# Shaping a Minibinder Against the Lineage-Specific Thermal Regulator Protein

The starting design was a 67-residue minibinder whose second helix lay across a largely hydrophobic surface of the lineage-specific thermal regulator protein, with its first and third helices touching the margins.

Target sequence: MRQTPPRKPDALQGTLDLLVLKTLSLGPEHGYGIAAHVQRASDDLLRMEEGSLYPALHRMEQAGWITASWQITDNNRRARVYRLARAGHKRLSDEQARWDRLADGVGRVMRFA

Starting design: MSLREEFFEAFREALDKLPEEKRMGFQIFAYLGYQEYKAAEAAGDREKAERILRELIRRFRRLAAAQ

A model of the two together, with the target as the first chain:
Amino acid sequence: MRQTPPRKPDALQGTLDLLVLKTLSLGPEHGYGIAAHVQRASDDLLRMEEGSLYPALHRMEQAGWITASWQITDNNRRARVYRLARAGHKRLSDEQARWDRLADGVGRVMRFA
Amino acid sequence: MSLREEFFEAFREALDKLPEEKRMGFQIFAYLGYQEYKAAEAAGDREKAERILRELIRRFRRLAAAQ
Repeated sequence: MRQTPPRKPDALQGTLDLLVLKTLSLGPEHGYGIAAHVQRASDDLLRMEEGSLYPALHRMEQAGWITASWQITDNNRRARVYRLARAGHKRLSDEQARWDRLADGVGRVMRFA
Repeated sequence: MSLREEFFEAFREALDKLPEEKRMGFQIFAYLGYQEYKAAEAAGDREKAERILRELIRRFRRLAAAQ
């Protein structure tokens, strides 16, 4: 039996990026707003912890996929607001394709249950 | 307790027992499986919807027990 070449990183490595980029495609948002949107939209099944979310936001900002700026909130405090950048739209499209494959695979497993 | 409540109970128990690095993958699996349940329910296929939830619950409980 011939050994196959190593697989590319699976869609799970890009899932956090996808969730962030998808949320920001709906409009600018601060970090806790991103996490809250994902949790609400997923029936509370998808939860992004601060220990995972903010390093990912930093990484995506460094990659140029998102931008951030400080804004003054209603209670006169500063919040860092994130926006999807032009390069982020292409990354979102690529990660959406990976997500679609994962969802199809899970659907197949559940149909055989 | 309803089958949906049992699903969320089993989900939380398994999630809390998983190592941090496996939690996101588990959450994704649970979310996608739940979408299959919702699709079956929307199609009016109650037997299929129930079968999907029971299978997800079984998998979550086995996963939690393995930790």

In the middle of helix 2, the binder's Y31 sat among target residues S42, L45, L46 and W99, while its L32 rested against the target's W99, L102, A103 and V106. On one side, a target loop received a backbone hydrogen bond at R47 from binder Q27 and a salt bridge at D43 from binder K38, and its L45 was covered by binder F7, F8, F11 and Y34. On the other side, binder F29, E36, E55 and L56 met the target's C-terminal end.

All structures here were computed, and every verdict on binding is a prediction drawn from scoring a modeled interface, not a measurement. Each candidate carried one or more swaps in the parent sequence, meaning the best binder design up to that point.

## The central helix and its flanks

The first candidate combined I to R at position 28, Y to F at position 31 and L to F at position 56. Predicted affinity fell sharply. In the parent, I28 had touched target L12 and T15, Y31 had occupied the center, and L56 had leaned on target M110. Arginine may have been too polar for its surroundings, but the candidate could not be placed reliably on the target, and no single swap could be blamed.

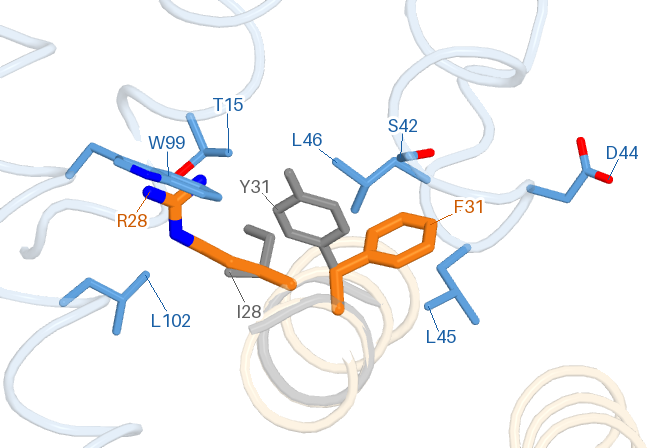
Y to F at position 31 and I to R at position 28 are overlaid on the parent's pose, with old side chains gray, new ones orange, and target residues, including T15, L45 and W99, blue. Throughout, dashed lines are the polar contacts of just the one model drawn; some don't hold up in repeat predictions, and the text doesn't count them.

Next came F to L at position 7, Q to D at position 27 and L to M at position 56. This candidate was expected to be a much weaker binder. The original residues had contacted the target's L45, R47 backbone and M110, respectively, and the new contacts were too uncertain to describe. Aspartate is shorter than glutamine and lacks its side-chain hydrogen-bond donor, so losing the backbone bond was one possible cause.

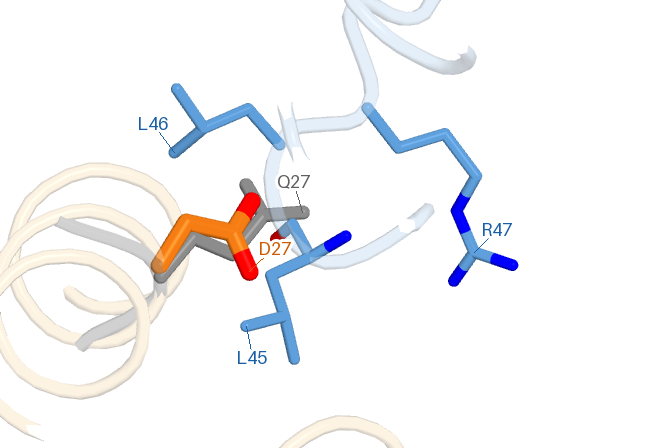
Q to D at position 27 is superimposed on the parent's pose beside target L45, L46 and R47.

Swapping Q to F at position 27, Y to F at position 31 and Y to K at position 34 was predicted to impair binding severely. All three positions had faced the target loop, with Y34 lying against its D43 and L45. No dependable arrangement emerged, although phenylalanine's side chain could not have reproduced the hydrogen bond of binder Q27. The starting design remained the parent sequence.

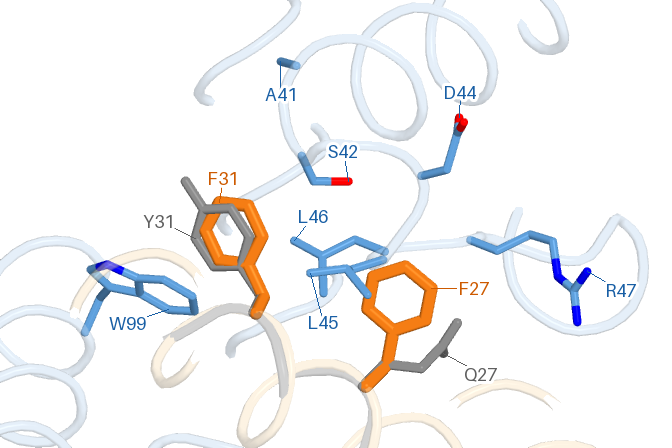
Y to F at position 31 and Q to F at position 27 are laid onto the parent's pose near target S42, L45, R47 and W99.

Another candidate carried F to Y at position 8, G to E at position 25 and E to L at position 55. It was superior by the score, and all three swaps entered the parent sequence. Binder Y8 kept the ring contact with target L45 and added a hydrogen bond to the backbone of target D43. Binder L55 reached target M110 as well as A113, while E25, like the glycine before it, only grazed target L12.

Elsewhere, binder M24 gained contact with target L16 and binder Q35 bonded to target D43, although binder I28 lost target L12. Both the added hydroxyl and the nonpolar leucine plausibly helped, but their contributions were not separated.

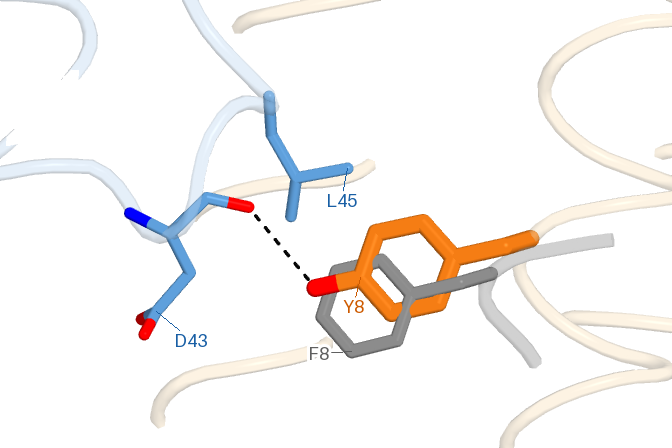
F to Y at position 8 is shown with target D43 and L45.

## The hydrophobic face

With F to V at position 29, L to F at position 32 and K to M at position 48, predicted affinity fell. Binder F29 had rested on target M110, whereas the smaller valine merely brushed target V106. Binder F32 met the same residues as leucine had, and position 48 gave up a marginal contact with target R111. The contacts of binder M24 with target L16 and binder Y31 with target L45 also disappeared. Looser hydrophobic packing was a reasonable explanation, and the swaps were dropped.

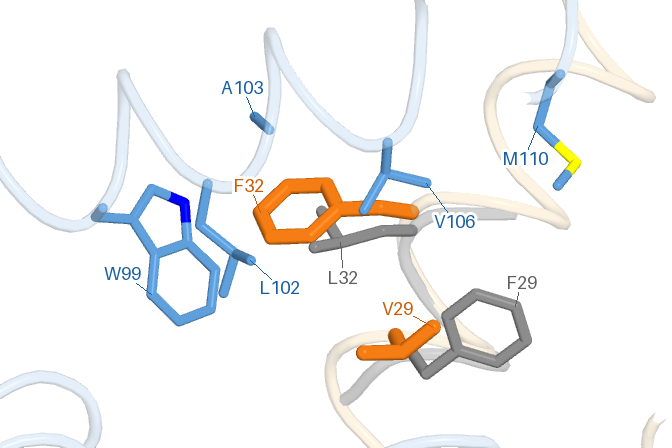
L to F at position 32 and F to V at position 29 appear against target W99, L102, A103, V106 and M110.

The following candidate introduced M to W at position 24, L to I at position 32 and Y to W at position 34. It was expected to be a stronger binder and became the parent sequence. Where methionine had reached only target L16, W24 spread across target L12, L16, L19, L46 and M48 and hydrogen-bonded to target T15. Tryptophan suits such a site because it pairs a broad nonpolar surface with a ring NH that can donate a hydrogen bond.

Binder I32 retained leucine's partners. Binder W34 kept tyrosine's contacts and added a hydrogen bond to target D43, as binder Q35 lost its own. Position 24 showed the largest change in contacts, but the gain belonged to the swaps as a group.

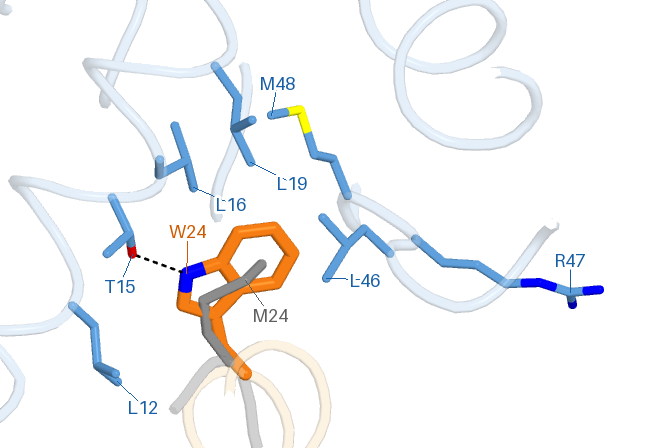
M to W at position 24 is shown among target L12, T15, L16, L19, L46 and M48.

## The target's C-terminal end and the L45 loop

A lone swap, E to K at position 36, was predicted to improve binding and was carried forward. Glutamate had touched target G107 and M110 and formed a salt bridge with target R111. Lysine lay against target F112 instead. Binder L55 left target M110 and A113, and in this model the binder's I52, L55 and L56 all met that same phenylalanine. Gathering nonpolar surface around F112, including lysine's long hydrocarbon stem, was apparently worth more than the salt bridge.

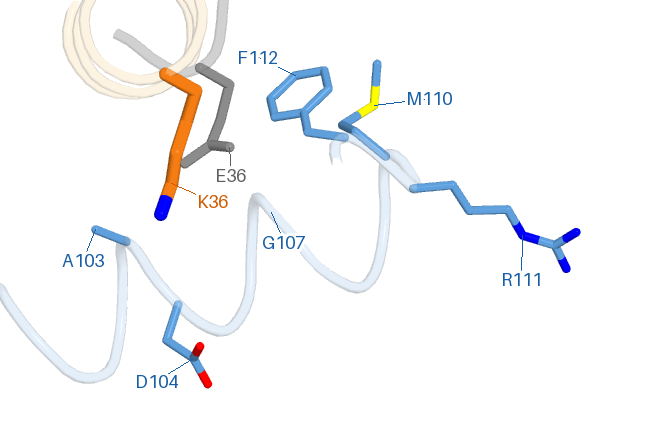
E to K at position 36 is drawn with target G107, M110, R111 and F112.

Changing Y to M at position 31 was expected to reduce affinity greatly. Methionine still reached target L46 and W99 but lost target S42 and L45. A new hydrogen bond from binder Q27 to the backbone of target L45 and a contact between binder R59 and target M110 did not compensate. Because the swap stood alone, it suggested that this site needed tyrosine's breadth to span the loop and the neighboring helix.

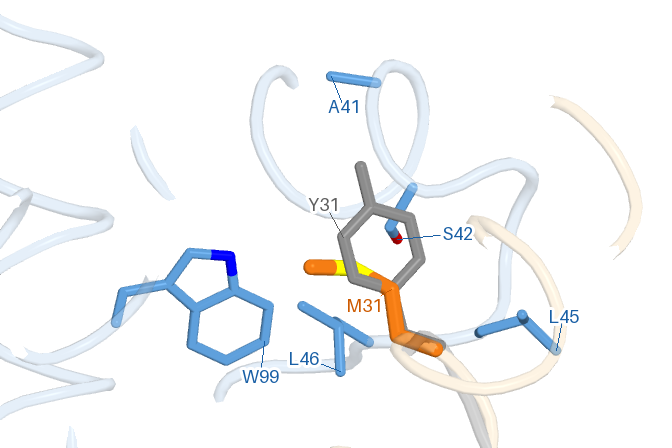
Y to M at position 31 is shown beside target S42, L45, L46 and W99.

After a swap of F to V at position 7, predicted affinity was essentially unchanged, and the parent sequence was retained. Phenylalanine had touched target L45, whereas valine made no consistent contact. The binder's Y8, F11, Y31 and W34 also covered that leucine, which may have made F7 dispensable.

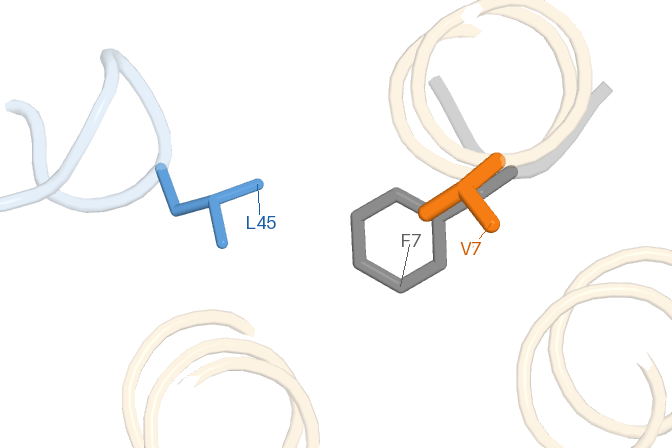
F to V at position 7 appears next to target L45.

The candidate with K to M at position 36 was far inferior by the score. Lysine had contacted target F112, but the methionine variant had no trustworthy placement, so contacts could not explain the result. Since methionine also offers a long nonpolar chain, hydrophobic contact alone seemed insufficient here, and a charged tip may have mattered.

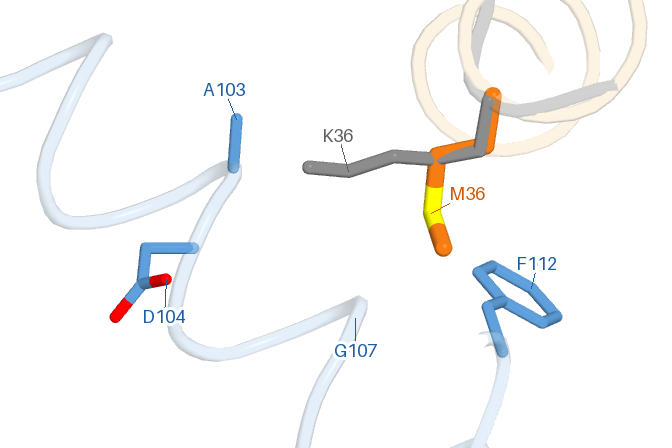
K to M at position 36 is overlaid on the parent's pose near target A103, D104, G107 and F112.

Together, A to E at position 30, Y to F at position 31 and K to R at position 36 lowered predicted affinity steeply. Binder E30 skimmed target L45 as alanine had, and F31 kept tyrosine's partners. Binder R36 held on to target F112 and even added a hydrogen bond to the backbone of target A103. These contacts did not account for the loss. The missing hydroxyl, the new acid near an acidic loop and arginine's bulkier tip were all possible causes.

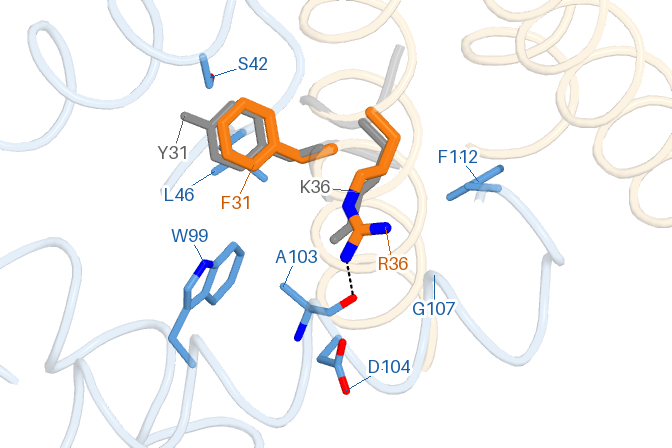
Y to F at position 31 and K to R at position 36 are shown with target S42, L46, W99, A103 and F112.

A further candidate joined Y to N at position 8, Q to W at position 27 and I to L at position 32. It was expected to be a far weaker binder. The parent's Y8 and Q27 had bonded to the target backbone at D43 and R47, and its I32 had faced the patch around target W99. The model gave no clear placement for the variant, but disturbing both backbone bonds at once could well have loosened its hold on the loop.

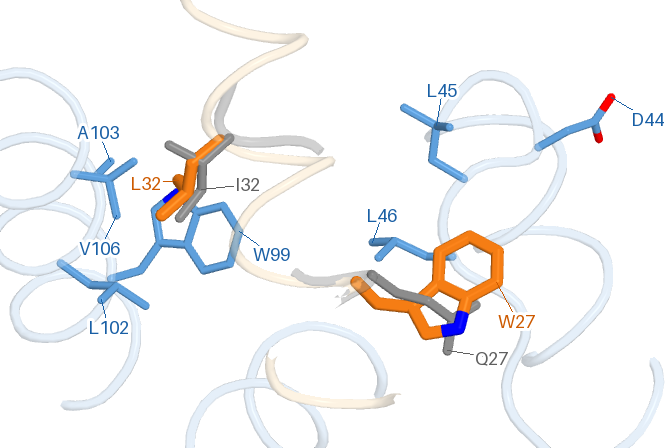
Q to W at position 27 and I to L at position 32 are superimposed on the parent's pose by target L45, L46, W99 and V106.

On its own, Y to D at position 31 was predicted to impair binding heavily. How this candidate would sit remained unresolved. Aspartate put a short, charged group where a ring had met target L45, L46 and W99, close to the target's acidic D43 and D44. Lost packing and an unfavorable charge probably both contributed.

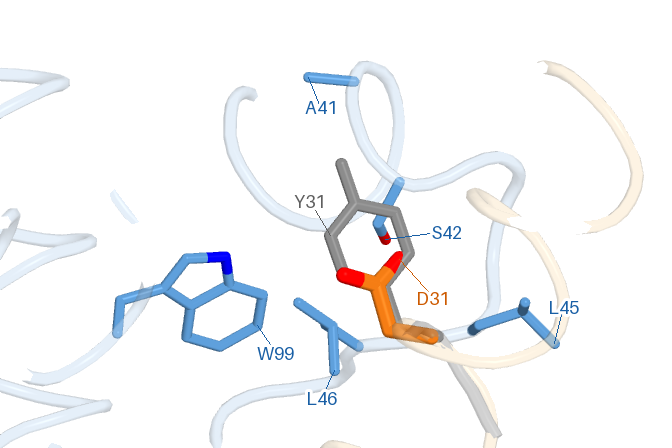
Y to D at position 31 is laid onto the parent's pose among target S42, L45, L46 and W99.

The combination of K to E at position 36, K to E at position 38 and L to N at position 56 was inferior by the score. Binder E36 recovered the salt bridge with target R111, but neither it nor N56 retained contact with target F112, and N56 scarcely reached target M110. Binder E38 replaced the salt bridge to target D43 with a pairing of like charges, and binder K48 came close to the similarly positive target R111. These costs seemed to outweigh the restored bridge and the return of binder L55 to target M110.

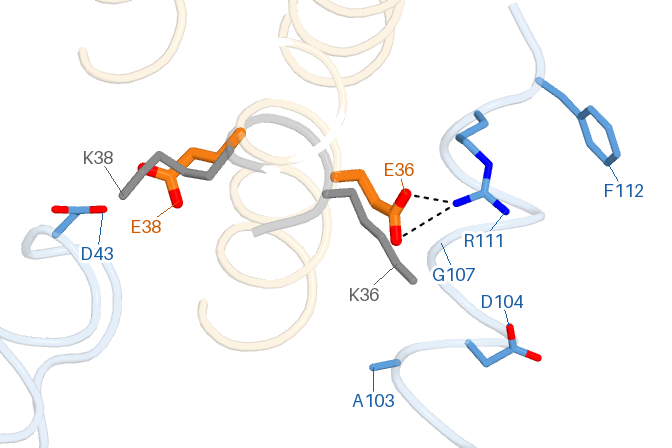
The swaps of K to E at positions 36 and 38 are drawn with target D43, G107, R111 and F112.

## The nonpolar patches around W99, F112 and L16

Predicted affinity fell markedly with I to L at position 32, I to V at position 52 and L to V at position 56. Binder L32 touched the same target residues as isoleucine, and V56 still reached target F112, but V52 no longer made a lasting contact. Shorter side chains may have left F112 less well enclosed, although a poorer fit at position 32 could not be excluded. Even conservative swaps can be costly in combination.

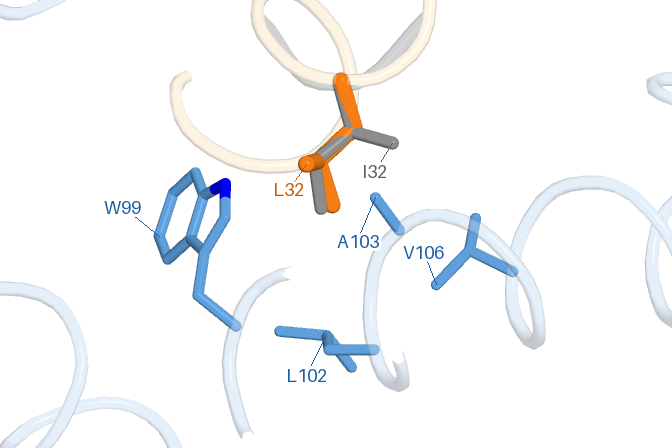
I to L at position 32 is shown against target W99, L102, A103 and V106.

Swaps of W to Y at position 24, E to Y at position 25 and F to E at position 29 were expected to reduce affinity substantially. Binder Y24 reached only target P9 and L12, giving up most of tryptophan's pocket and the bond to target T15. Binder Y25 lost glutamate's faint contacts, while E29 hardly met target M110, where phenylalanine had covered both it and V106. The backbone bond from binder Q27 vanished too. A smaller aromatic ring and a charge facing nonpolar surface were both likely liabilities.

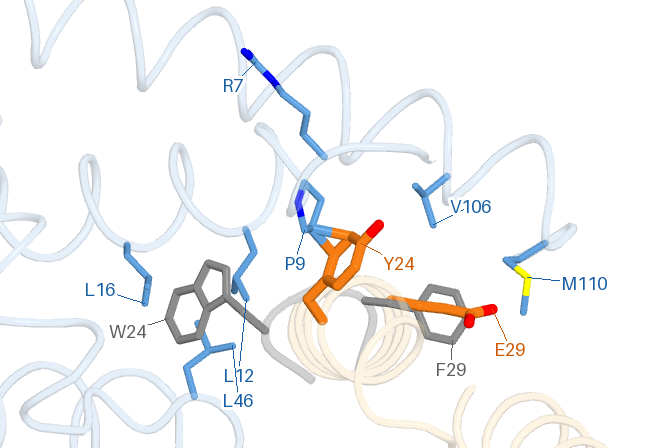
W to Y at position 24 and F to E at position 29 appear with target P9, L12, L16, V106 and M110.

A candidate bearing Y to R at position 8, W to E at position 24 and Y to A at position 31 was greatly inferior by the score. Binder R8 preserved the bond to the backbone of target D43 but left target L45. Binder E24 only brushed target L12, A31 retained just target L46, and the salt bridge between binder K38 and target D43 was lost. Removing so much aromatic surface probably left the hydrophobic sites underfilled.

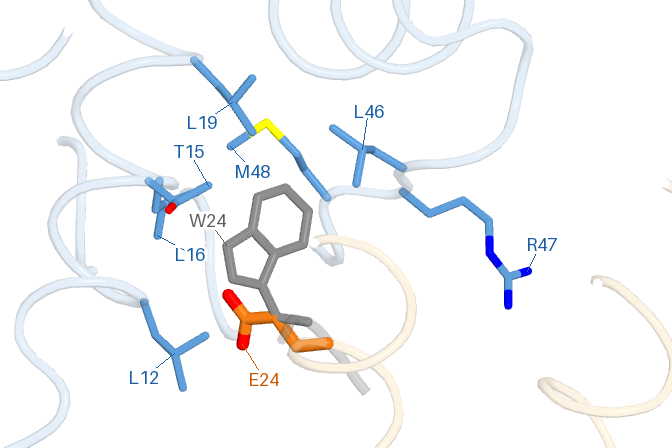
W to E at position 24 is shown among target L12, T15, L16, L19, L46 and M48.

## The whole interface

The best design was the parent sequence established by E to K at position 36. It also carried F to Y at position 8, M to W at position 24, G to E at position 25, L to I at position 32, Y to W at position 34 and E to L at position 55. Its interface was modeled with confidence, and it was expected to be a much stronger binder than the starting design.

Final design: MSLREEFYEAFREALDKLPEEKRWEFQIFAYIGWQKYKAAEAAGDREKAERILRLLIRRFRRLAAAQ

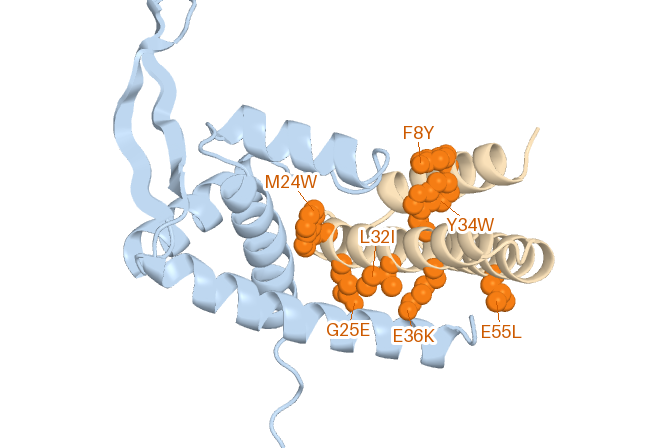
The final complex shows the target in pale blue and the binder in pale orange, with side chains that differ from the start as orange spheres.

The predictions favored large aromatic and nonpolar side chains along binder helix 2: tryptophan at 24 for the pocket around target L16, tyrosine at 31 between target L45 and W99, and phenylalanine at 29 and isoleucine at 32 near target V106. At the target loop, they favored hydrogen-bonding residues at binder positions 8, 27 and 34, with lysine at 38 opposite target D43. Around target F112, they favored lysine at 36, supported by isoleucine at 52 and leucines at 55 and 56.

Single swaps gave the clearest support to binder Y31 and K36 and showed that position 7 tolerated valine, while the other preferences were inferred from grouped swaps. The predictions disfavored shrinking or charging the hydrophobic anchors, removing the side chains that bonded to the loop's backbone, and placing acidic residues against the target's acidic loop.